# Fitting a nanobody to a Listeria XRE family regulator

This site asks a binder to handle closely spaced opposite charges while also covering nonpolar side chains. Aspartates and arginines lie among isoleucines and a tyrosine, so a group that complements one residue may sit uncomfortably beside the next. The target is an XRE family transcriptional regulator from Listeria, possibly a single domain of it, and the binder is a nanobody (VHH).

Target sequence: MYVDINGLKKKISEKNKSINNVADYLGIDRSTFYRKLQNGGLTFTIREVHKIVDGIPLSKKEATEIFLCKKSLKCDKQKLVKN

Starting nanobody: DVQLVESGGGLVQPGGSLRLSCAYSGSGFSSYAFDWYRQAPGKERELVAGIDWRRRTGADSTNYADSVKGRFTISRDSAKNTVYLQMNSLKPEDTAVYYCNAMEFDGLDVTQYWGQGTQVTVSS

In silico complex, binder last:
């Protein structure tokens, strides 16, 4: 299972939010949030995922597609492009 | 244009101290986040320490790799547009090229700037 980082960024952008906004909402440094995105999102805590789902917001379907991305989806390709 | 110039590296004995400087040129120094990374030969680059400004508190927040906690201190001086890494109780394992990294945040975009690096060698 992987995190669809590009899908997450797309949803954040669609809601007119920034790295600053989301980091503030999560209670973490914006550089920390950025590093979690750069490292494939696997260091997000369950509490952070819950806050993201509630705060953006994401639908249940969107949250599943983003945070429980199967390797048969293009999330492996998106991870490779990230670095 | 943003430029970063590291200095203060050198050869030091185990247990010694060095202070690295990262001179920033450009506007907006206070709004940037800064990291120190290091890379030893044959190893991947690793985060050493970071300093970031938190909008919610109006103050700097710092973080450290476990391997340097209690020995290294990151700080910055906005009047001099400079970020520092104070390195105490140096060990041979700290030998690496140290790089300064600046992060400019604009919406979802993050632009990173890197210095050329400064060599730190810890050897008896």

All structures and binding outcomes here come from computational models of the complex, with nothing measured. Numbering is sequential along each chain and follows no antibody scheme. Every swap is in the binder, and each round is compared with the working design, the best one so far.

## Round 1: p.Ser31Asp/p.Asp52Glu/p.Gln112Glu

The binder's Ser31 (CDR1) makes a backbone hydrogen bond with target Arg30. Asp52 (CDR2) salt-bridges that arginine, hydrogen-bonds target Ser31 and lies near the like-charged target Asp29. Gln112 (CDR3) packs against and hydrogen-bonds target Tyr34.

The variant ranks higher and becomes the working design. Those contacts persist, while Glu52 adds a hydrogen bond to the backbone of target Arg30 and Glu112 adds one to target Gln38. Glutamate's longer reach may help at position 52, but no swap can be credited individually.

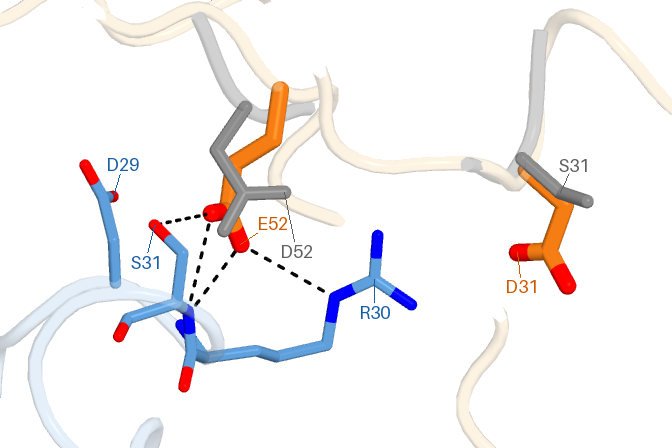
Binder swaps p.Asp52Glu and p.Ser31Asp beside target Asp29, Arg30 and Ser31, with old side chains gray, new ones orange and target residues blue. The close-ups each come from a single predicted structure, whose polar contacts are dashed; the text goes by what most predictions agree on, which may be fewer bonds.

## Round 2: p.Asp35Glu/p.Arg54Leu/p.Leu108Val

Binder Asp35 (CDR1) pairs with target Arg35, and Arg54 (CDR2) pairs with target Asp29 while touching Ile28. Leu108 (CDR3) rests on target Lys9, Ile12, Ser13 and Ser18.

Predicted binding is essentially unchanged, and the working design stays. Glu35 keeps its salt bridge, Leu54 merely packs against target Asp29, and Val108 loses target Ser18. Binder Leu47 and Phe105 lose contact with target Arg35 and Ser31, respectively. The Arg54 salt bridge looks dispensable here, though gains and losses could be cancelling.

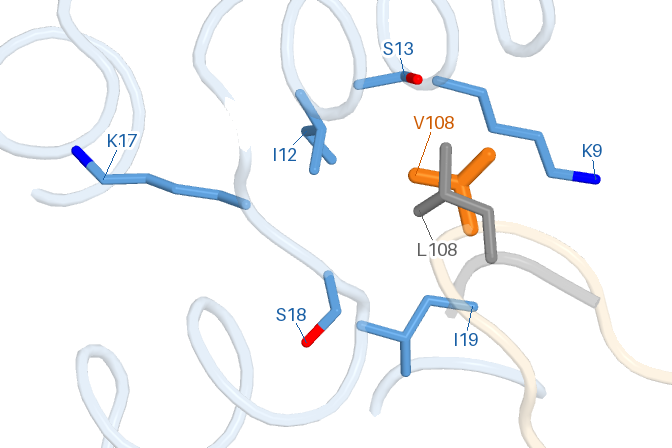
Binder swap p.Leu108Val near target Lys9, Ile12, Ser13 and Ser18.

## Round 3: p.Leu108Glu

Here the binder's Leu108, lying across target Lys9, Ile12, Ser13 and Ser18, is replaced alone.

Predicted affinity decreases sharply. Glu108 touches only target Ser13 and forms no salt bridge with Lys9. The likely cost is trading nonpolar cover over Ile12 for a carboxylate that prefers water.

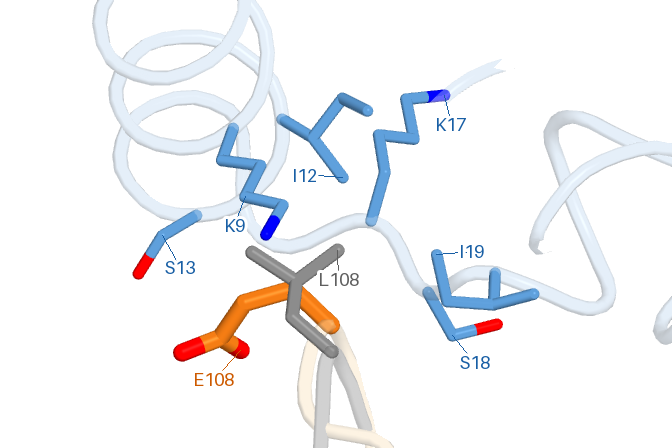
Binder swap p.Leu108Glu near target Lys9, Ile12, Ser13 and Ser18.

## Round 4: p.Ala33Thr

Binder Ala33 (CDR1) only grazes target Arg30 and Ser31.

The variant ranks lower. Thr33 is just as peripheral, but binder Phe105 loses its packing against target Ser31, as does Glu112 against target Tyr34. The branched side chain may nudge CDR3, although its own contacts do not explain the drop.

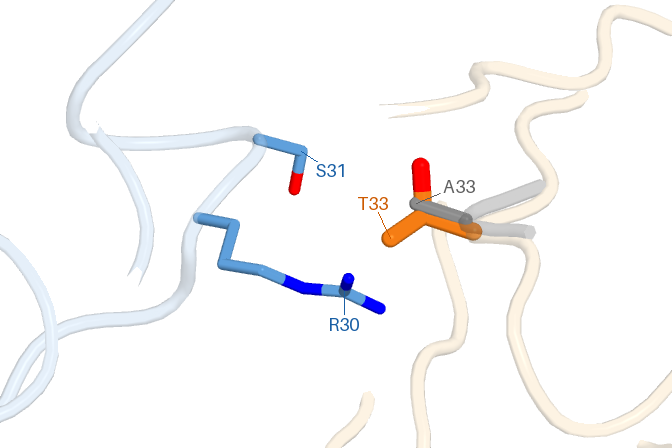
Binder swap p.Ala33Thr beside target Arg30 and Ser31.

## Round 5: p.Gly107Trp/p.Val110Tyr/p.Glu112Pro

These swaps all fall in CDR3. Gly107 shares a backbone hydrogen bond with target Ile19, Val110 leans on target Tyr34, and Glu112 hydrogen-bonds target Tyr34 and Gln38.

The combination is predicted to be severely damaging, and the model finds no reliable binding arrangement. The large rings could crowd the loop, while proline restricts the backbone and removes a hydrogen-bonding side chain. Their effects cannot be separated.

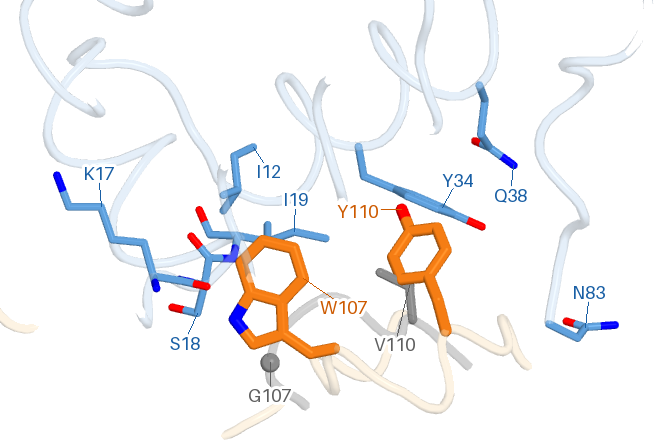
Binder swaps p.Gly107Trp and p.Val110Tyr, laid onto the earlier design's pose, near target Ile19, Tyr34 and Gln38.

## Round 6: p.Arg56Leu/p.Phe105Trp

In the working design, Arg56 (CDR2) lies at the fringe of target Asp24 and Gly27. Phe105 (CDR3) nestles against target Ile19, Arg30 and Ser31.

This pair ranks far worse, with the binder's placement too uncertain to read contacts from. Tryptophan may be too large for the phenylalanine's space, but losing a positive charge near target Asp24 could also contribute.

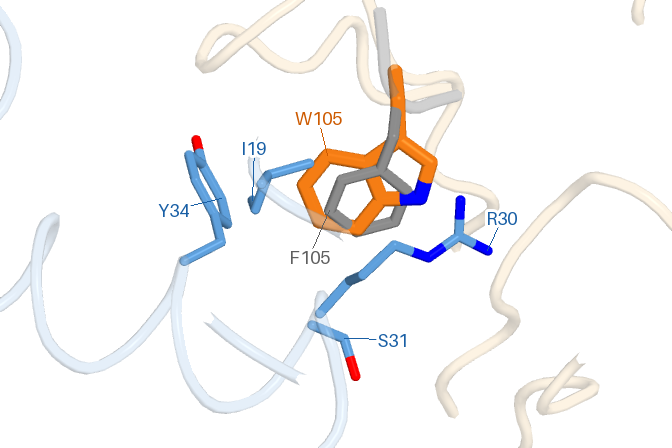
Binder swap p.Phe105Trp among target Ile19, Arg30, Ser31 and Tyr34.

## Round 7: p.Phe105Tyr

This swap adds only a hydroxyl to the binder ring that meets target Ile19, Arg30 and Ser31.

Predicted binding is greatly reduced. Tyr105 still packs against target Ile19 and Arg30, and now hydrogen-bonds the backbone of target Ser31. That bond apparently fails to repay the cost of fitting a longer, more polar side chain into this space.

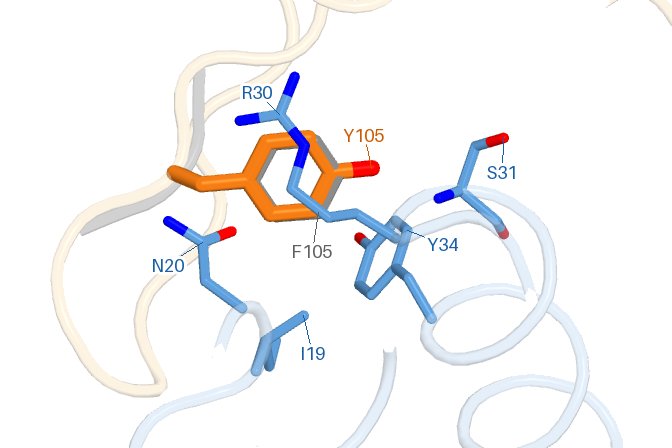
Binder swap p.Phe105Tyr among target Ile19, Asn20, Arg30, Ser31 and Tyr34.

## Round 8: p.Tyr32Arg/p.Leu108Val

Binder Tyr32 (CDR1) makes only glancing contact with target Arg30, while Leu108 covers target Lys9, Ile12, Ser13 and Ser18.

Predicted affinity increases, and both swaps enter the working design. Arg32 remains marginal, Val108 packs against just Ile12 and Ser13 of the target, and Phe105 loses target Ser31. Valine preserves the nonpolar contact that glutamate gave up, but the contacts do not explain the gain or show which swap supplies it.

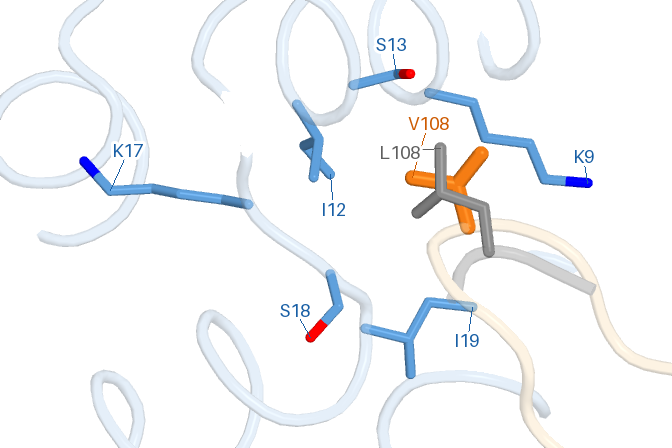
Binder swap p.Leu108Val near target Ile12, Ser13 and their neighbors.

## Round 9: p.Gly107Gln

Binder Gly107 holds target Ile19 through a hydrogen bond between their backbones.

The swap is predicted to be tolerated, with no clear gain, and is not kept. Gln107 retains the bond, and binder Phe105 picks up target Tyr34. A main-chain interaction can survive a new side chain, and this position evidently has room for one.

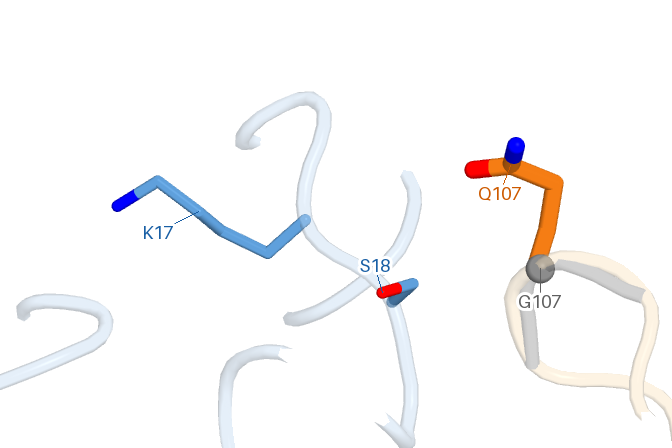
Binder swap p.Gly107Gln beside target Lys17 and Ser18.

## Round 10: p.Arg32Val

The binder's recently introduced Arg32 scarcely reaches target Arg30.

The variant ranks about level, so arginine stays. Val32 is equally remote, and binder Phe105 again gains target Tyr34. The improvement in round 8 therefore probably does not depend on a positive charge here, though removing the tyrosine could have mattered.

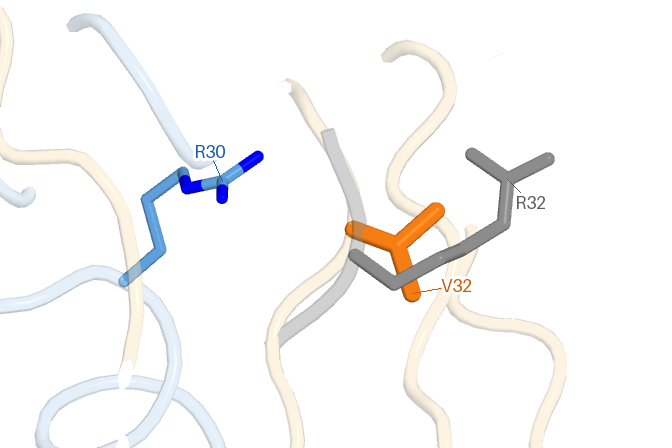
Binder swap p.Arg32Val near target Arg30.

## Round 11: p.Asp31Glu/p.Arg54Lys/p.Val110Ser

Binder Asp31 now has a salt bridge as well as its backbone hydrogen bond to target Arg30. Arg54 pairs with target Asp29, and Val110 packs against target Tyr34.

The variant ranks much lower and yields no dependable pose. Charges are preserved, but their geometry changes, and serine offers the tyrosine less nonpolar surface. Since Arg54 was replaceable in round 2, suspicion leans toward the other swaps, without singling out either.

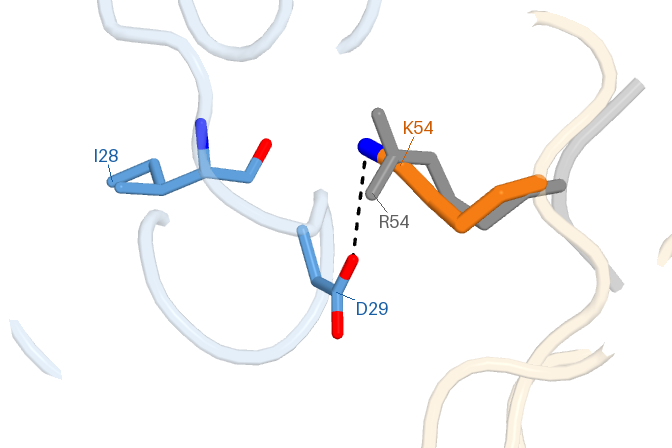
Binder swap p.Arg54Lys beside target Ile28 and Asp29.

## Round 12: p.Gly50Asp/p.Phe105Thr

Binder Gly50 (CDR2) is just within reach of target Arg35, and Phe105 lies against target Ile19 and Arg30.

A large decrease in affinity is predicted. Asp50 salt-bridges target Arg35 but approaches the like-charged target Asp29. Thr105 hydrogen-bonds target Arg30 and abandons the ring's packing. Elsewhere in the binder, Asp31 loses its salt bridge, Glu52 packs against target Arg30, and Asn63 bonds to target Asp29. Lost nonpolar contact and charge repulsion may both outweigh the new bonds.

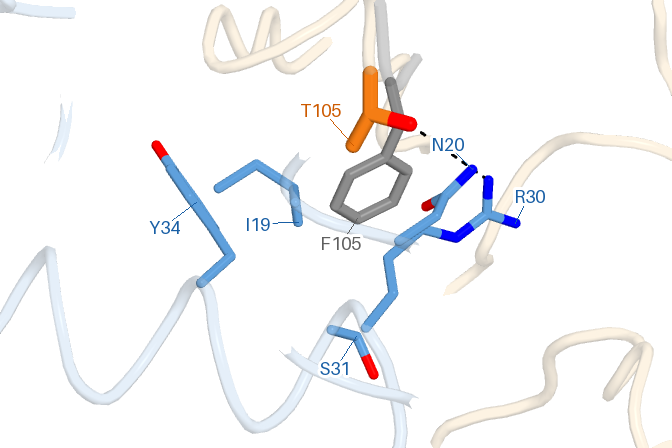
Binder swap p.Phe105Thr among target Ile19, Asn20, Arg30, Ser31 and Tyr34.

## Round 13: p.Gly107Met

Methionine replaces the binder glycine whose backbone bonds to target Ile19.

Predicted binding is effectively unchanged, and glycine is retained. Met107 keeps the bond and adds packing against target Ser18. As with glutamine, the backbone seems to do the useful work.

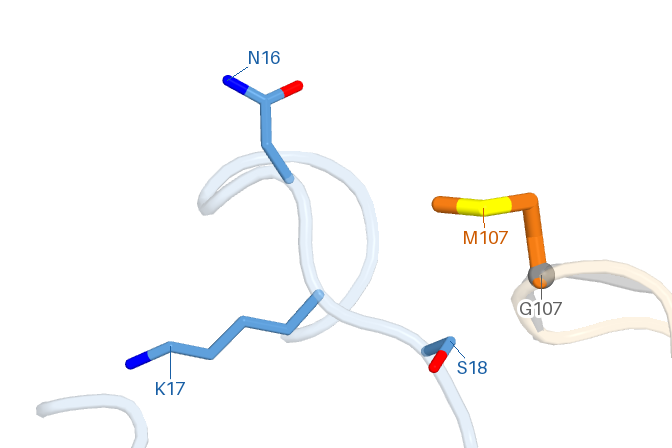
Binder swap p.Gly107Met beside target Asn16, Lys17 and Ser18.

## Round 14: p.Gly50Pro/p.Met103Ile

Binder Gly50 brushes target Arg35, while Met103 (CDR3) spans target Ser31 and Tyr34.

The pair ranks worse. Pro50 adds no real contact, and Ile103 keeps target Tyr34 but loses Ser31. Extra packing by binder Glu52 and Phe105 does not compensate. Isoleucine may lack methionine's reach, or proline may strain the backbone.

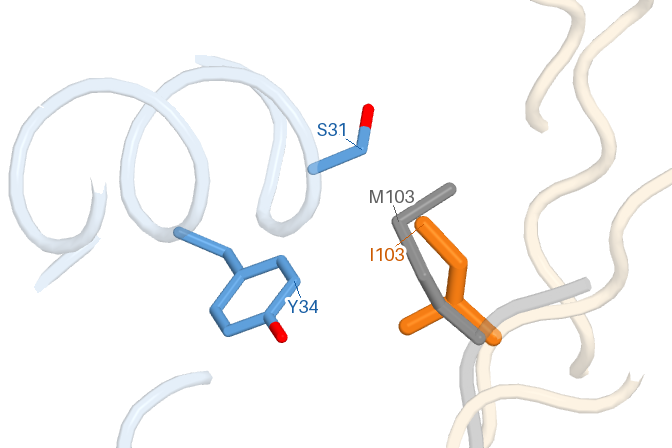
Binder swap p.Met103Ile beside target Ser31 and Tyr34.

## Round 15: p.Asp35Ser

The binder's Asp35 forms a salt bridge with the target's Arg35.

The swap is predicted to be advantageous and joins the working design. Ser35 hydrogen-bonds the arginine, as now does the binder's framework Tyr37. Glu52 gains packing against target Arg30, while Glu112 loses its hydrogen bond to target Tyr34. A small neutral group may satisfy the arginine without the cost of stripping water from a carboxylate.

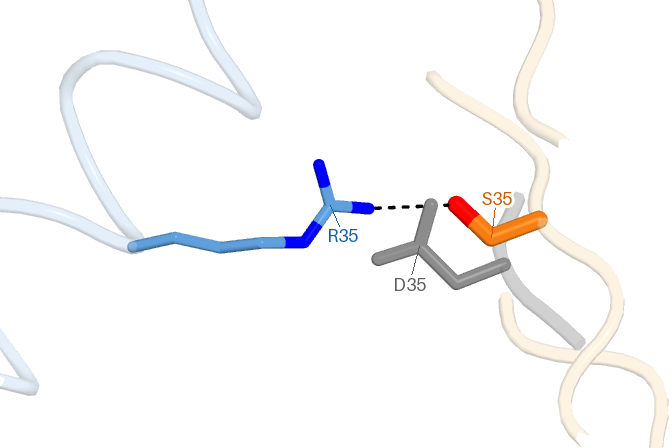
Binder swap p.Asp35Ser beside target Arg35.

## Round 16: p.Ser35Trp

Binder Ser35, which hydrogen-bonds target Arg35 alongside Tyr37, gives way to a large aromatic residue.

Predicted binding is reduced, so serine stays. Trp35 packs against target Ser31 and Arg35 and hydrogen-bonds the former, and binder Asn63, Phe105 and Glu112 gain contacts. However, the hydrogen bonds from positions 35 and 37 to the arginine disappear, suggesting that they matter more than added bulk.

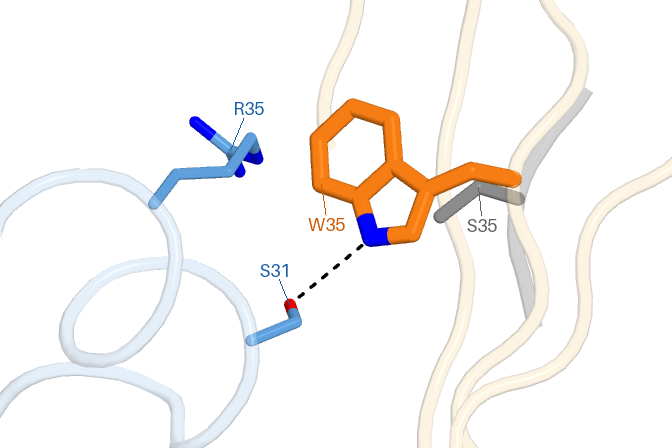
Binder swap p.Ser35Trp beside target Ser31 and Arg35.

## The resulting design

The best design comes from round 15 and carries p.Ser31Asp/p.Tyr32Arg/p.Asp35Ser/p.Asp52Glu/p.Leu108Val/p.Gln112Glu. It ranks far higher than the starting nanobody, and its interface is predicted with confidence.

Final nanobody: DVQLVESGGGLVQPGGSLRLSCAYSGSGFSDRAFSWYRQAPGKERELVAGIEWRRRTGADSTNYADSVKGRFTISRDSAKNTVYLQMNSLKPEDTAVYYCNAMEFDGVDVTEYWGQGTQVTVSS

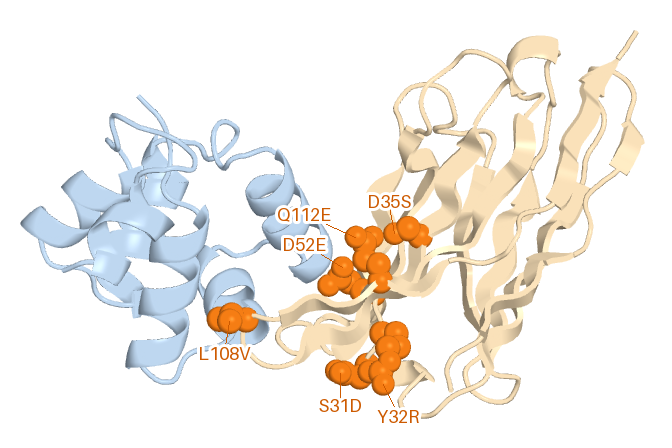
The whole final complex, with the target pale blue, the binder pale orange and side chains that differ from the start as orange spheres.

## What the predictions favor

The models favor nonpolar CDR3 side chains of the right size. Keep Phe105 against target Ile19 and Arg30, since every variant replacing it ranks far lower, including tyrosine alone. Position 108 suits valine or leucine over target Ile12. Met103 and Val110 cover target Tyr34 and are prudent to retain, though neither is tested alone. Position 107 supplies a backbone bond to target Ile19 and accepts glycine, glutamine or methionine.

On the polar side, the best design meets target Arg30 with Asp31 and Glu52, and target Gln38 with Glu112, all introduced together. Arg54 and framework Ser61 engage target Asp29, and Arg56 touches target Asp24. For target Arg35, the predictions prefer a small hydrogen-bonding residue at binder position 35, supported by Tyr37 and Leu47. Position 32 accepts arginine or valine.

Avoid glutamate at binder position 108, threonine at 33 and tryptophan at 35, and treat replacements of Gly50 cautiously, as both occur in lower-ranking pairs. On this surface, an extra salt bridge or hydrogen bond does not by itself improve predicted binding.